The site on this PadR family transcriptional regulator from Bacillota poses a mixed chemical problem: its helices present tyrosines and polar side chains, while the neighboring strands and loop offer lysines, small hydrophobic residues and exposed backbone. A nanobody must cover the nonpolar parts without stranding the polar ones. Every structure and binding effect described here is a prediction, and none has been measured.

Target sequence: MNSKYERQLKKGVLEILVLKLLDQQTMYGYQIIQTLKDYSNSMFLLKEGTLYPILYRLEDEGCLTSFWNHSDSKDVPKKFYKITEKGKQTLKELIDLWTVFSLEVSKILEDSKDE

Starting nanobody: QVQLQESGGGLVAAGGSLRLSCAASGNTSDILVTGWYRQAPGKERELVASIYSLGDTYYADSVKGRFTISRDNAKNTVYLAMASLKPEDTAVYYCAALLDSDIPEGYTGTLTYPYWGQGTQVTVSS

Structure prediction before any mutation:
Amino acid sequence: MNSKYERQLKKGVLEILVLKLLDQQTMYGYQIIQTLKDYSNSMFLLKEGTLYPILYRLEDEGCLTSFWNHSDSKDVPKKFYKITEKGKQTLKELIDLWTVFSLEVSKILEDSKDE
Amino acid sequence: QVQLQESGGGLVAAGGSLRLSCAASGNTSDILVTGWYRQAPGKERELVASIYSLGDTYYADSVKGRFTISRDNAKNTVYLAMASLKPEDTAVYYCAALLDSDIPEGYTGTLTYPYWGQGTQVTVSS
């Protein structure tokens, strides 16, 4: 598959998937990438240039909050993201929208006769 | 595994600026996070700043607003731009790295840096 077309198709759903993962568990960036990779059998491989803008936008919109874990001066600091109540409502709306969207797209892409 | 080489240290007057470089070689595409640490004489090594491959940056309170960490992936180099330097910033500065492959799958506990450079001296004169 051409990586341009694959990237374009994934762009519309990545925000929903990130919100869904954070609805299940508070995570830091690396954990989000690994969890999405594992859940999707590597279909969704987030890169640094893709994930950070999504997280920043979701936080700016009030769907996420974040905090640093700095328990010990020698430890690697981790920035955790947590979904807000607004984020949970937004996720519900996005899932509903995606369900209708994907169904209507499938109707158009389907031949009139299922082969 | 990676090897790290710091450079850019030296003597600078208070209020001055320096830019440290941490050049990485080896499995550089696997680096998850790079950090700068410093150790003043008689003191414990302390975290200064970190940058994740994902773009997140962390700064110790003592350097916020004065130091900037950045990365050039084409050169496999992480920089620490230090401005408004104070005598208290005098230390040996070390860079450190953690690779993705050093983290067990699903691990969410404490992370530490297994790879360290040899350090570069920064001296700020009053």
């Amino acid at each position: 598959m051409n990586s341009k077309y694959e990237r374009q198709l994934k762009k519309g759903v990545l925000e929903i998937l990130v919100l869904k993962l954070l609805d299940q568990q508070t995570m830091y960036g690396y954990q989000i990438i690994q969890t999405l990779k594992d859940y999707s059998n590597s279909m969704f491989l987030l890169k640094e240039g893709t994930l950070y803008p999504i997280l920043y936008r979701l936080e700016d919109e009030g769907c996420l909050t974040s905090f640093w874990n700095h328990s010990d001066s020698k430890d690697v600091p981790k920035k955790f993201y947590k979904i807000t109540e607004k984020g949970k409502q937004t996720l519900k709306e996005l899932i509903d929208l995606w369900t209708v969207f994907s169904l209507e797209v499938s109707k158009i892409l389907e031949d009139s006769k299922d082969e | 595994q990676v090897q790290l080489q710091e450079s850019g240290g030296g003597l600078v007057a208070a209020g001055g600026s320096l830019r440290l470089s941490c050049a990485a070689s080896g499995n550089t595409s696997d680096i998850l996070v790079t950090g700068w640490y410093r150790q003043a004489p008689g003191k414990e090594r302390e975290l200064v700043a970190s940058i994740y491959s994902l773009g997140d940056t962390y700064y110790a309170d003592s350097v916020k607003g004065r130091f900037t960490i950045s990365r050039d992936n084409a050169k496999n180099t992480v920089y620490l731009a230090m401005a408004s330097l104070k005598p208290e910033d005098t230390a040996v500065y070390y860079c450190a790295a953690l690779l993705d492959s050093d983290i067990p799958e699903g691990y969410t506990g404490t992370l530490t840096y297994p790879y360290w450079g040899q350090g570069t001296q920064v001296t700020v004169s009053s």

Numbering is sequential along each chain, not by an antibody scheme. Each step is compared with the parent, the best design so far.

## Step 1: positions 111 and 113

Together, p.Leu111Ile and p.Tyr113Phe underperform in silico. Both original CDR3 residues lie against target Val76, and Leu111 also touches Lys78 and pairs with the Val76 backbone. The variant has no reliable pose; isoleucine's branching may disturb that pairing, but neither replacement is tested alone.

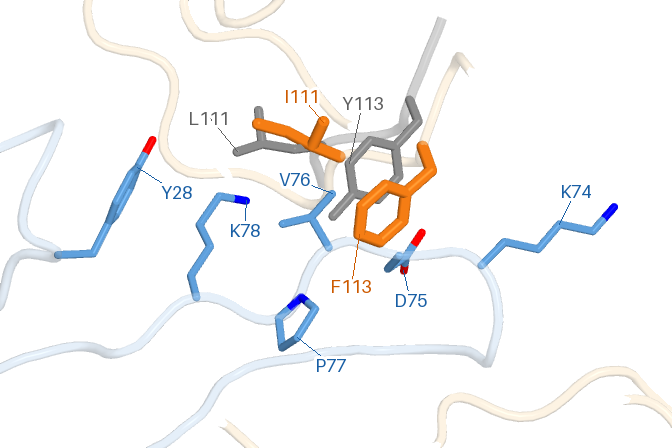
Replacements p.Leu111Ile and p.Tyr113Phe with target Val76 and Lys78; old side chains are gray, new ones orange and target residues blue. Only one of the repeated predictions is pictured each time, with dashes for its possible hydrogen bonds; a bond that most other predictions lack is treated as absent in the text.

## Step 2: position 107

The CDR3 replacement p.Tyr107Met leaves predicted affinity about level. Tyrosine makes no consistent contact, whereas methionine reaches target Tyr28, Tyr30, Gln31 and Gln34. Binder Asp100 loses its hydrogen bond to Tyr30, perhaps offsetting that gain. The parent stays.

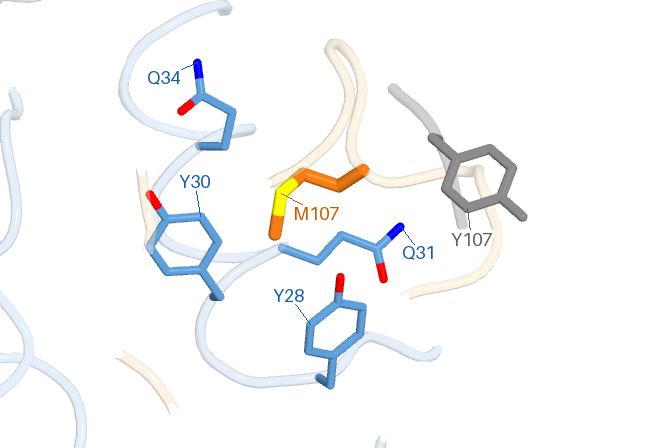
Replacement p.Tyr107Met with target Tyr28, Tyr30, Gln31 and Gln34.

## Step 3: positions 56 and 109

The pair p.Asp56Ser and p.Gly109Tyr is disfavored by the calculation. In the parent, CDR2 Asp56 touches target Tyr52, and the CDR3 Gly109 backbone hydrogen-bonds to target Lys78. With no dependable pose, lost charge and added bulk both remain suspects.

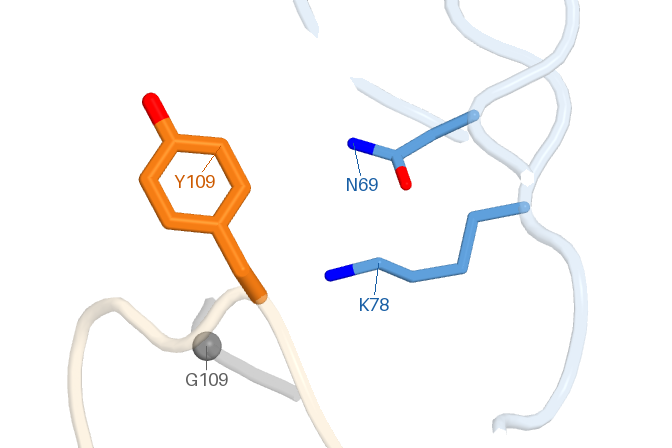
Replacement p.Gly109Tyr, overlaid on the parent's pose, with target Asn69 and Lys78.

## Step 4: positions 56 and 100

Combining p.Asp56Ala with p.Asp100Glu is predicted to be harmful. Alanine removes the carboxylate beside target Tyr52, while glutamate lengthens the CDR3 side chain that hydrogen-bonds to target Tyr30. Either could matter, and the binding mode becomes uncertain.

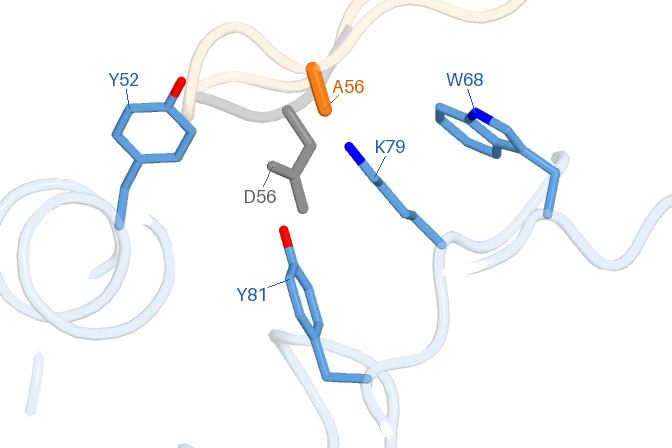
Replacement p.Asp56Ala with target Tyr52, Trp68, Lys79 and Tyr81.

## Step 5: positions 52 and 113

With p.Tyr52Asn and p.Tyr113Arg, predicted affinity is lower. Binder Tyr52, in CDR2, covers target Val76 and Pro77 and hydrogen-bonds to the latter's backbone; Tyr113 also meets Val76. No convincing pose emerges, plausibly because this nonpolar patch loses both rings.

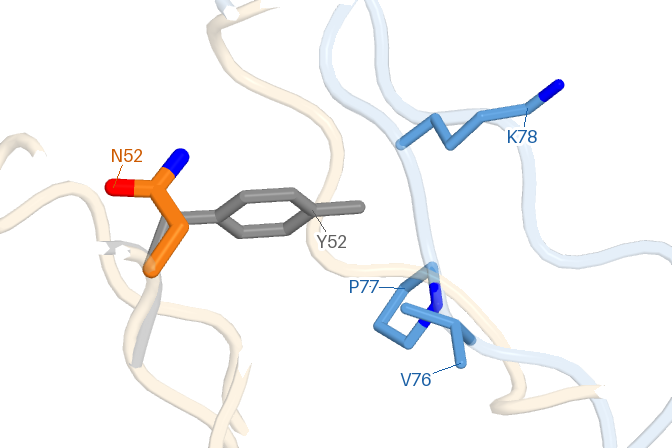
Replacement p.Tyr52Asn, overlaid on the parent's pose, with target Val76, Pro77 and Lys78.

## Step 6: positions 52 and 107

The variant with p.Tyr52Trp and p.Tyr107Gly is superior by the score and becomes the parent. Tryptophan keeps the hydrogen bond to the target's Pro77 backbone, and its broader ring spans Tyr28, Val76 and Lys78. The backbones of binder Gly107 and Gly106 now hydrogen-bond to target Tyr28 and Gln31, respectively. Either replacement could be responsible.

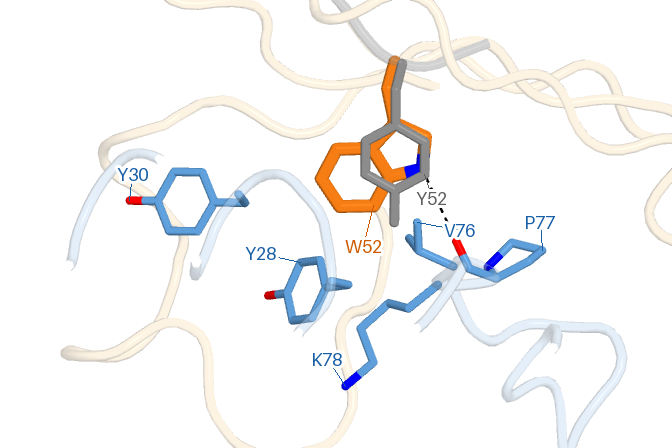
Replacement p.Tyr52Trp with target Tyr28, Val76, Pro77 and Lys78.

## Step 7: positions 32 and 113

Introducing p.Leu32Asp and p.Tyr113Asp gives a far inferior design by the score. CDR1 Leu32 rests on target Tyr30, and Tyr113 on target Val76. The variant cannot be placed reliably, probably because carboxylates are costly to bury against such surfaces.

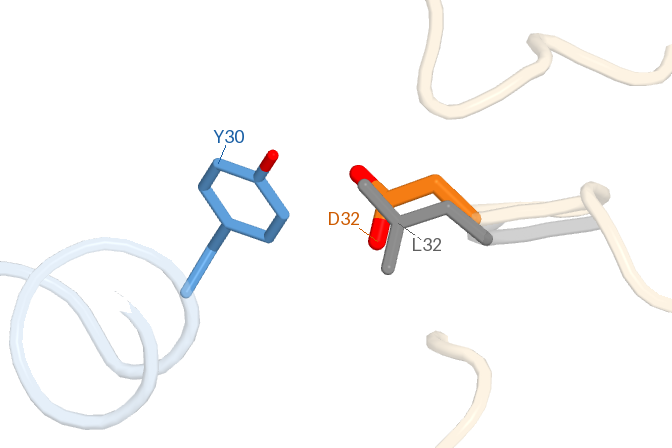
Replacement p.Leu32Asp, overlaid on the parent's pose, with target Tyr30.

## Step 8: positions 33 and 103

The calculation strongly disfavors p.Val33Ile with p.Ile103Pro. In the parent, CDR1 Val33 contacts target Val76, and CDR3 Ile103 contacts target Tyr30. Isoleucine might crowd the former and proline might bend CDR3, but there is no trustworthy pose to decide.

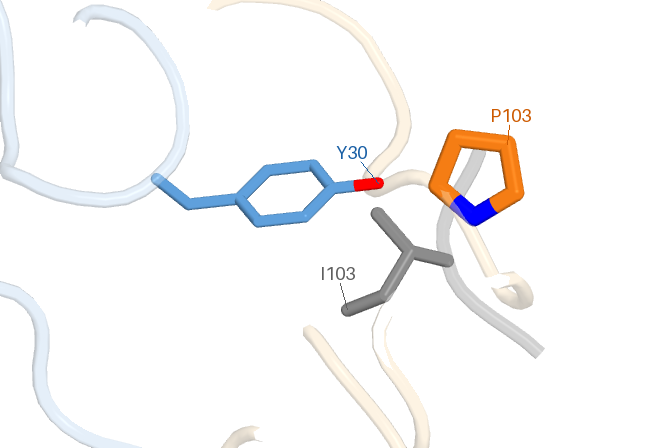
Replacement p.Ile103Pro with target Tyr30.

## Step 9: positions 58 and 111

Pairing p.Tyr58Leu with p.Leu111Phe lowers predicted affinity. In CDR2, leucine retains target Trp68 and Pro77 but loses His70. Phenylalanine preserves the Leu111 contacts and adds target Tyr28. Framework Leu47 also leaves target Pro77, and the Gly106 hydrogen bond disappears, so the losses may outweigh the extra packing.

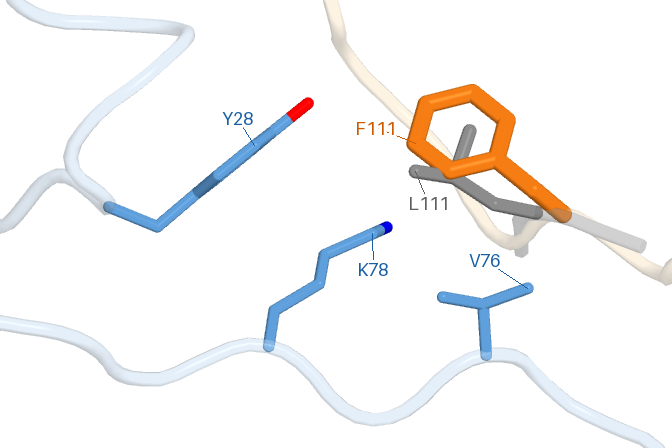
Replacement p.Leu111Phe with target Tyr28, Val76 and Lys78.

## Step 10: position 54

On its own, p.Leu54Gln outperforms the parent in silico by a wide margin and is carried forward. This CDR2 leucine touches target Gly29 and Ile33; glutamine instead lies against target Glu48 and Tyr52, hydrogen-bonding to the tyrosine. An amide probably suits these polar neighbors better than a hydrocarbon does.

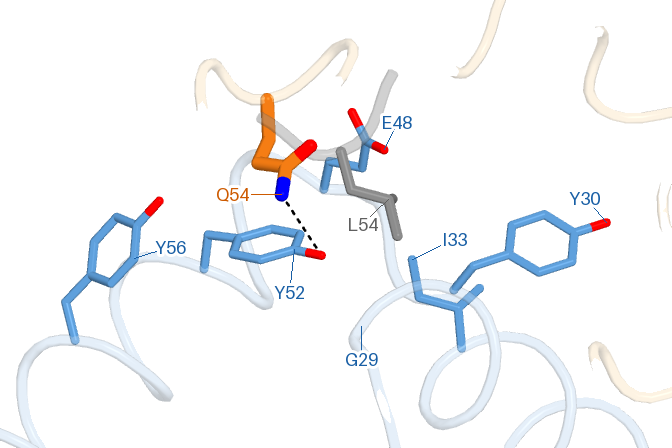
Replacement p.Leu54Gln with target Gly29, Ile33, Glu48 and Tyr52.

## Step 11: positions 52 and 107

The reversions p.Trp52Tyr and p.Gly107Tyr are predicted to be harmful. The smaller ring at 52 keeps target Trp68 and Pro77 but gives up Tyr28, Val76 and Lys78. Tyr107 only grazes the target and loses the backbone bond to Tyr28. Framework Tyr37 gains hydrogen bonds to target Lys74 and Asp75, apparently too little compensation. This supports the earlier pair without separating its members.

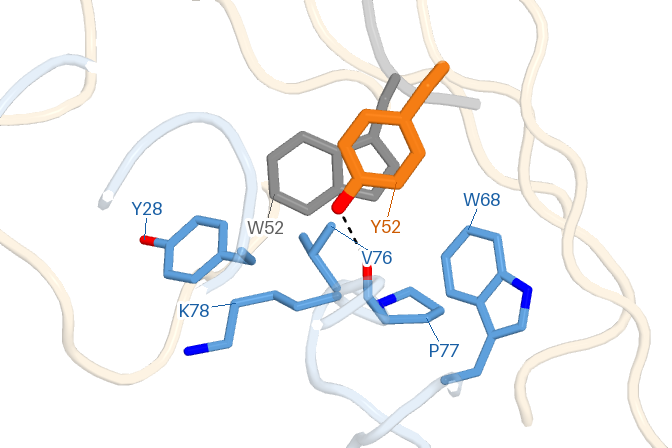
Replacement p.Trp52Tyr with target Tyr28, Trp68, Val76, Pro77 and Lys78.

## Step 12: position 32

Shortening the side chain with p.Leu32Val is predicted to be harmless, though without benefit. Contact with target Tyr30 lapses, while the binder's Leu111 backbone gains a hydrogen bond to target Asp75. The leucine's packing seems dispensable, but the parent is retained.

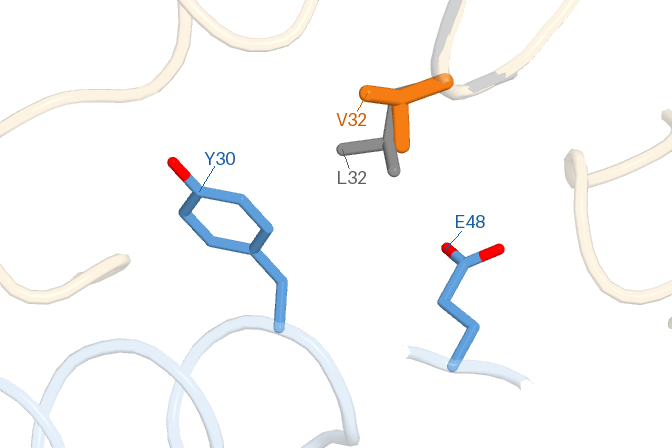
Replacement p.Leu32Val with target Tyr30 and Glu48.

## Step 13: positions 53 and 103

Together, p.Ser53Arg and p.Ile103Met are favored by the calculation, and both are kept. In CDR2, serine's hydrogen bond to target Glu48 becomes an arginine salt bridge. Flexible methionine reaches target Tyr28 as well as Tyr30. Both look useful, though the credit cannot be divided and some contacts elsewhere are lost.

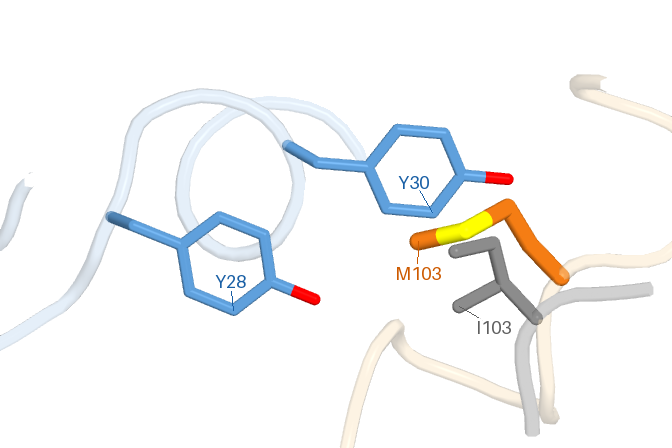
Replacement p.Ile103Met with target Tyr28 and Tyr30.

## Step 14: position 56

With p.Asp56Trp, predicted affinity is much lower. In this parent, aspartate forms a salt bridge with target Lys79, hydrogen-bonds to target Tyr56 and touches Trp68. Tryptophan trades all that for packing against target Tyr52 and Leu55. The carboxylate appears important, consistent with both earlier variants that remove it.

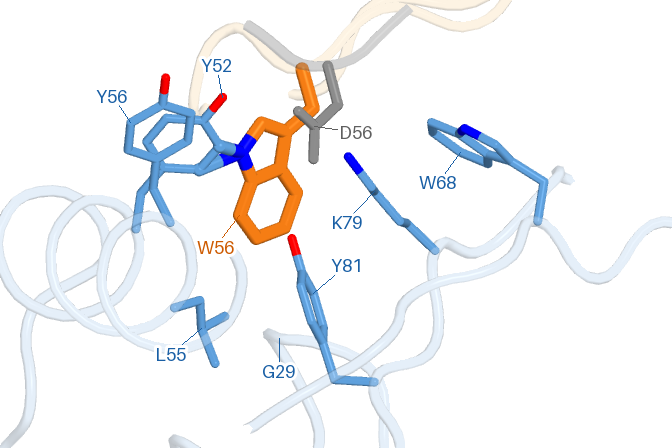
Replacement p.Asp56Trp with target Tyr52, Leu55, Tyr56, Trp68 and Lys79.

## Step 15: position 107

The replacement p.Gly107Pro underperforms in silico. Proline keeps the backbone hydrogen bond to target Tyr28 and adds packing against Tyr30 and Gln34, so the contacts do not explain the result. Its rigid ring may strain CDR3.

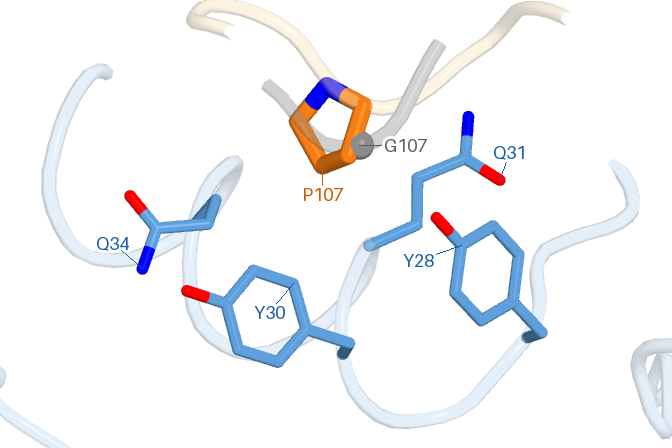
Replacement p.Gly107Pro with target Tyr28, Tyr30, Gln31 and Gln34.

## What the target wants

The best design, from step 13, carries p.Tyr52Trp, p.Ser53Arg, p.Leu54Gln, p.Ile103Met and p.Tyr107Gly. It has a confidently modelled interface and is far superior to the start by the score.

Final nanobody: QVQLQESGGGLVAAGGSLRLSCAASGNTSDILVTGWYRQAPGKERELVASIWRQGDTYYADSVKGRFTISRDNAKNTVYLAMASLKPEDTAVYYCAALLDSDMPEGGTGTLTYPYWGQGTQVTVSS

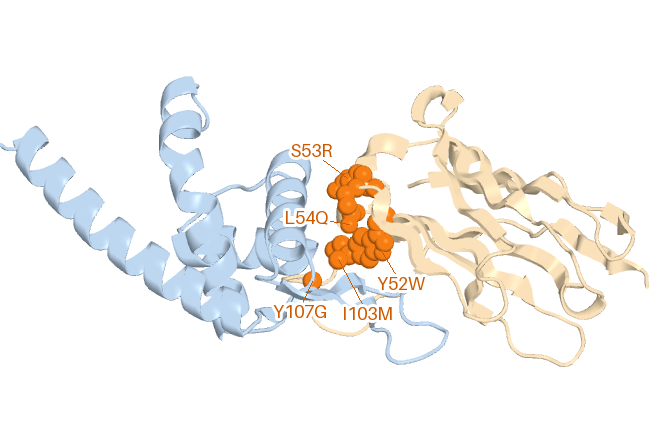
The final complex, with the target pale blue, the binder pale orange and side chains that differ from the start as orange spheres.

The predictions favor polar complementarity in CDR2, most clearly an amide at binder position 54 for target Tyr52 and a carboxylate at 56 for target Lys79 and Tyr56. Evidence from paired replacements also supports a positive charge at 53 facing target Glu48, a broad aromatic at 52, methionine at 103 against target Tyr28 and Tyr30, and glycine at 107.

Around the target's Val76 and Pro77, the favored designs keep nonpolar cover from binder Val33, Tyr58, Leu111 and Tyr113, along with the backbone pairing of Leu111. The calculations argue against tryptophan at 56, proline at 107 and, less certainly, charges on that nonpolar patch. Extra packing alone is no guarantee of higher predicted affinity, particularly when it costs a hydrogen bond or salt bridge.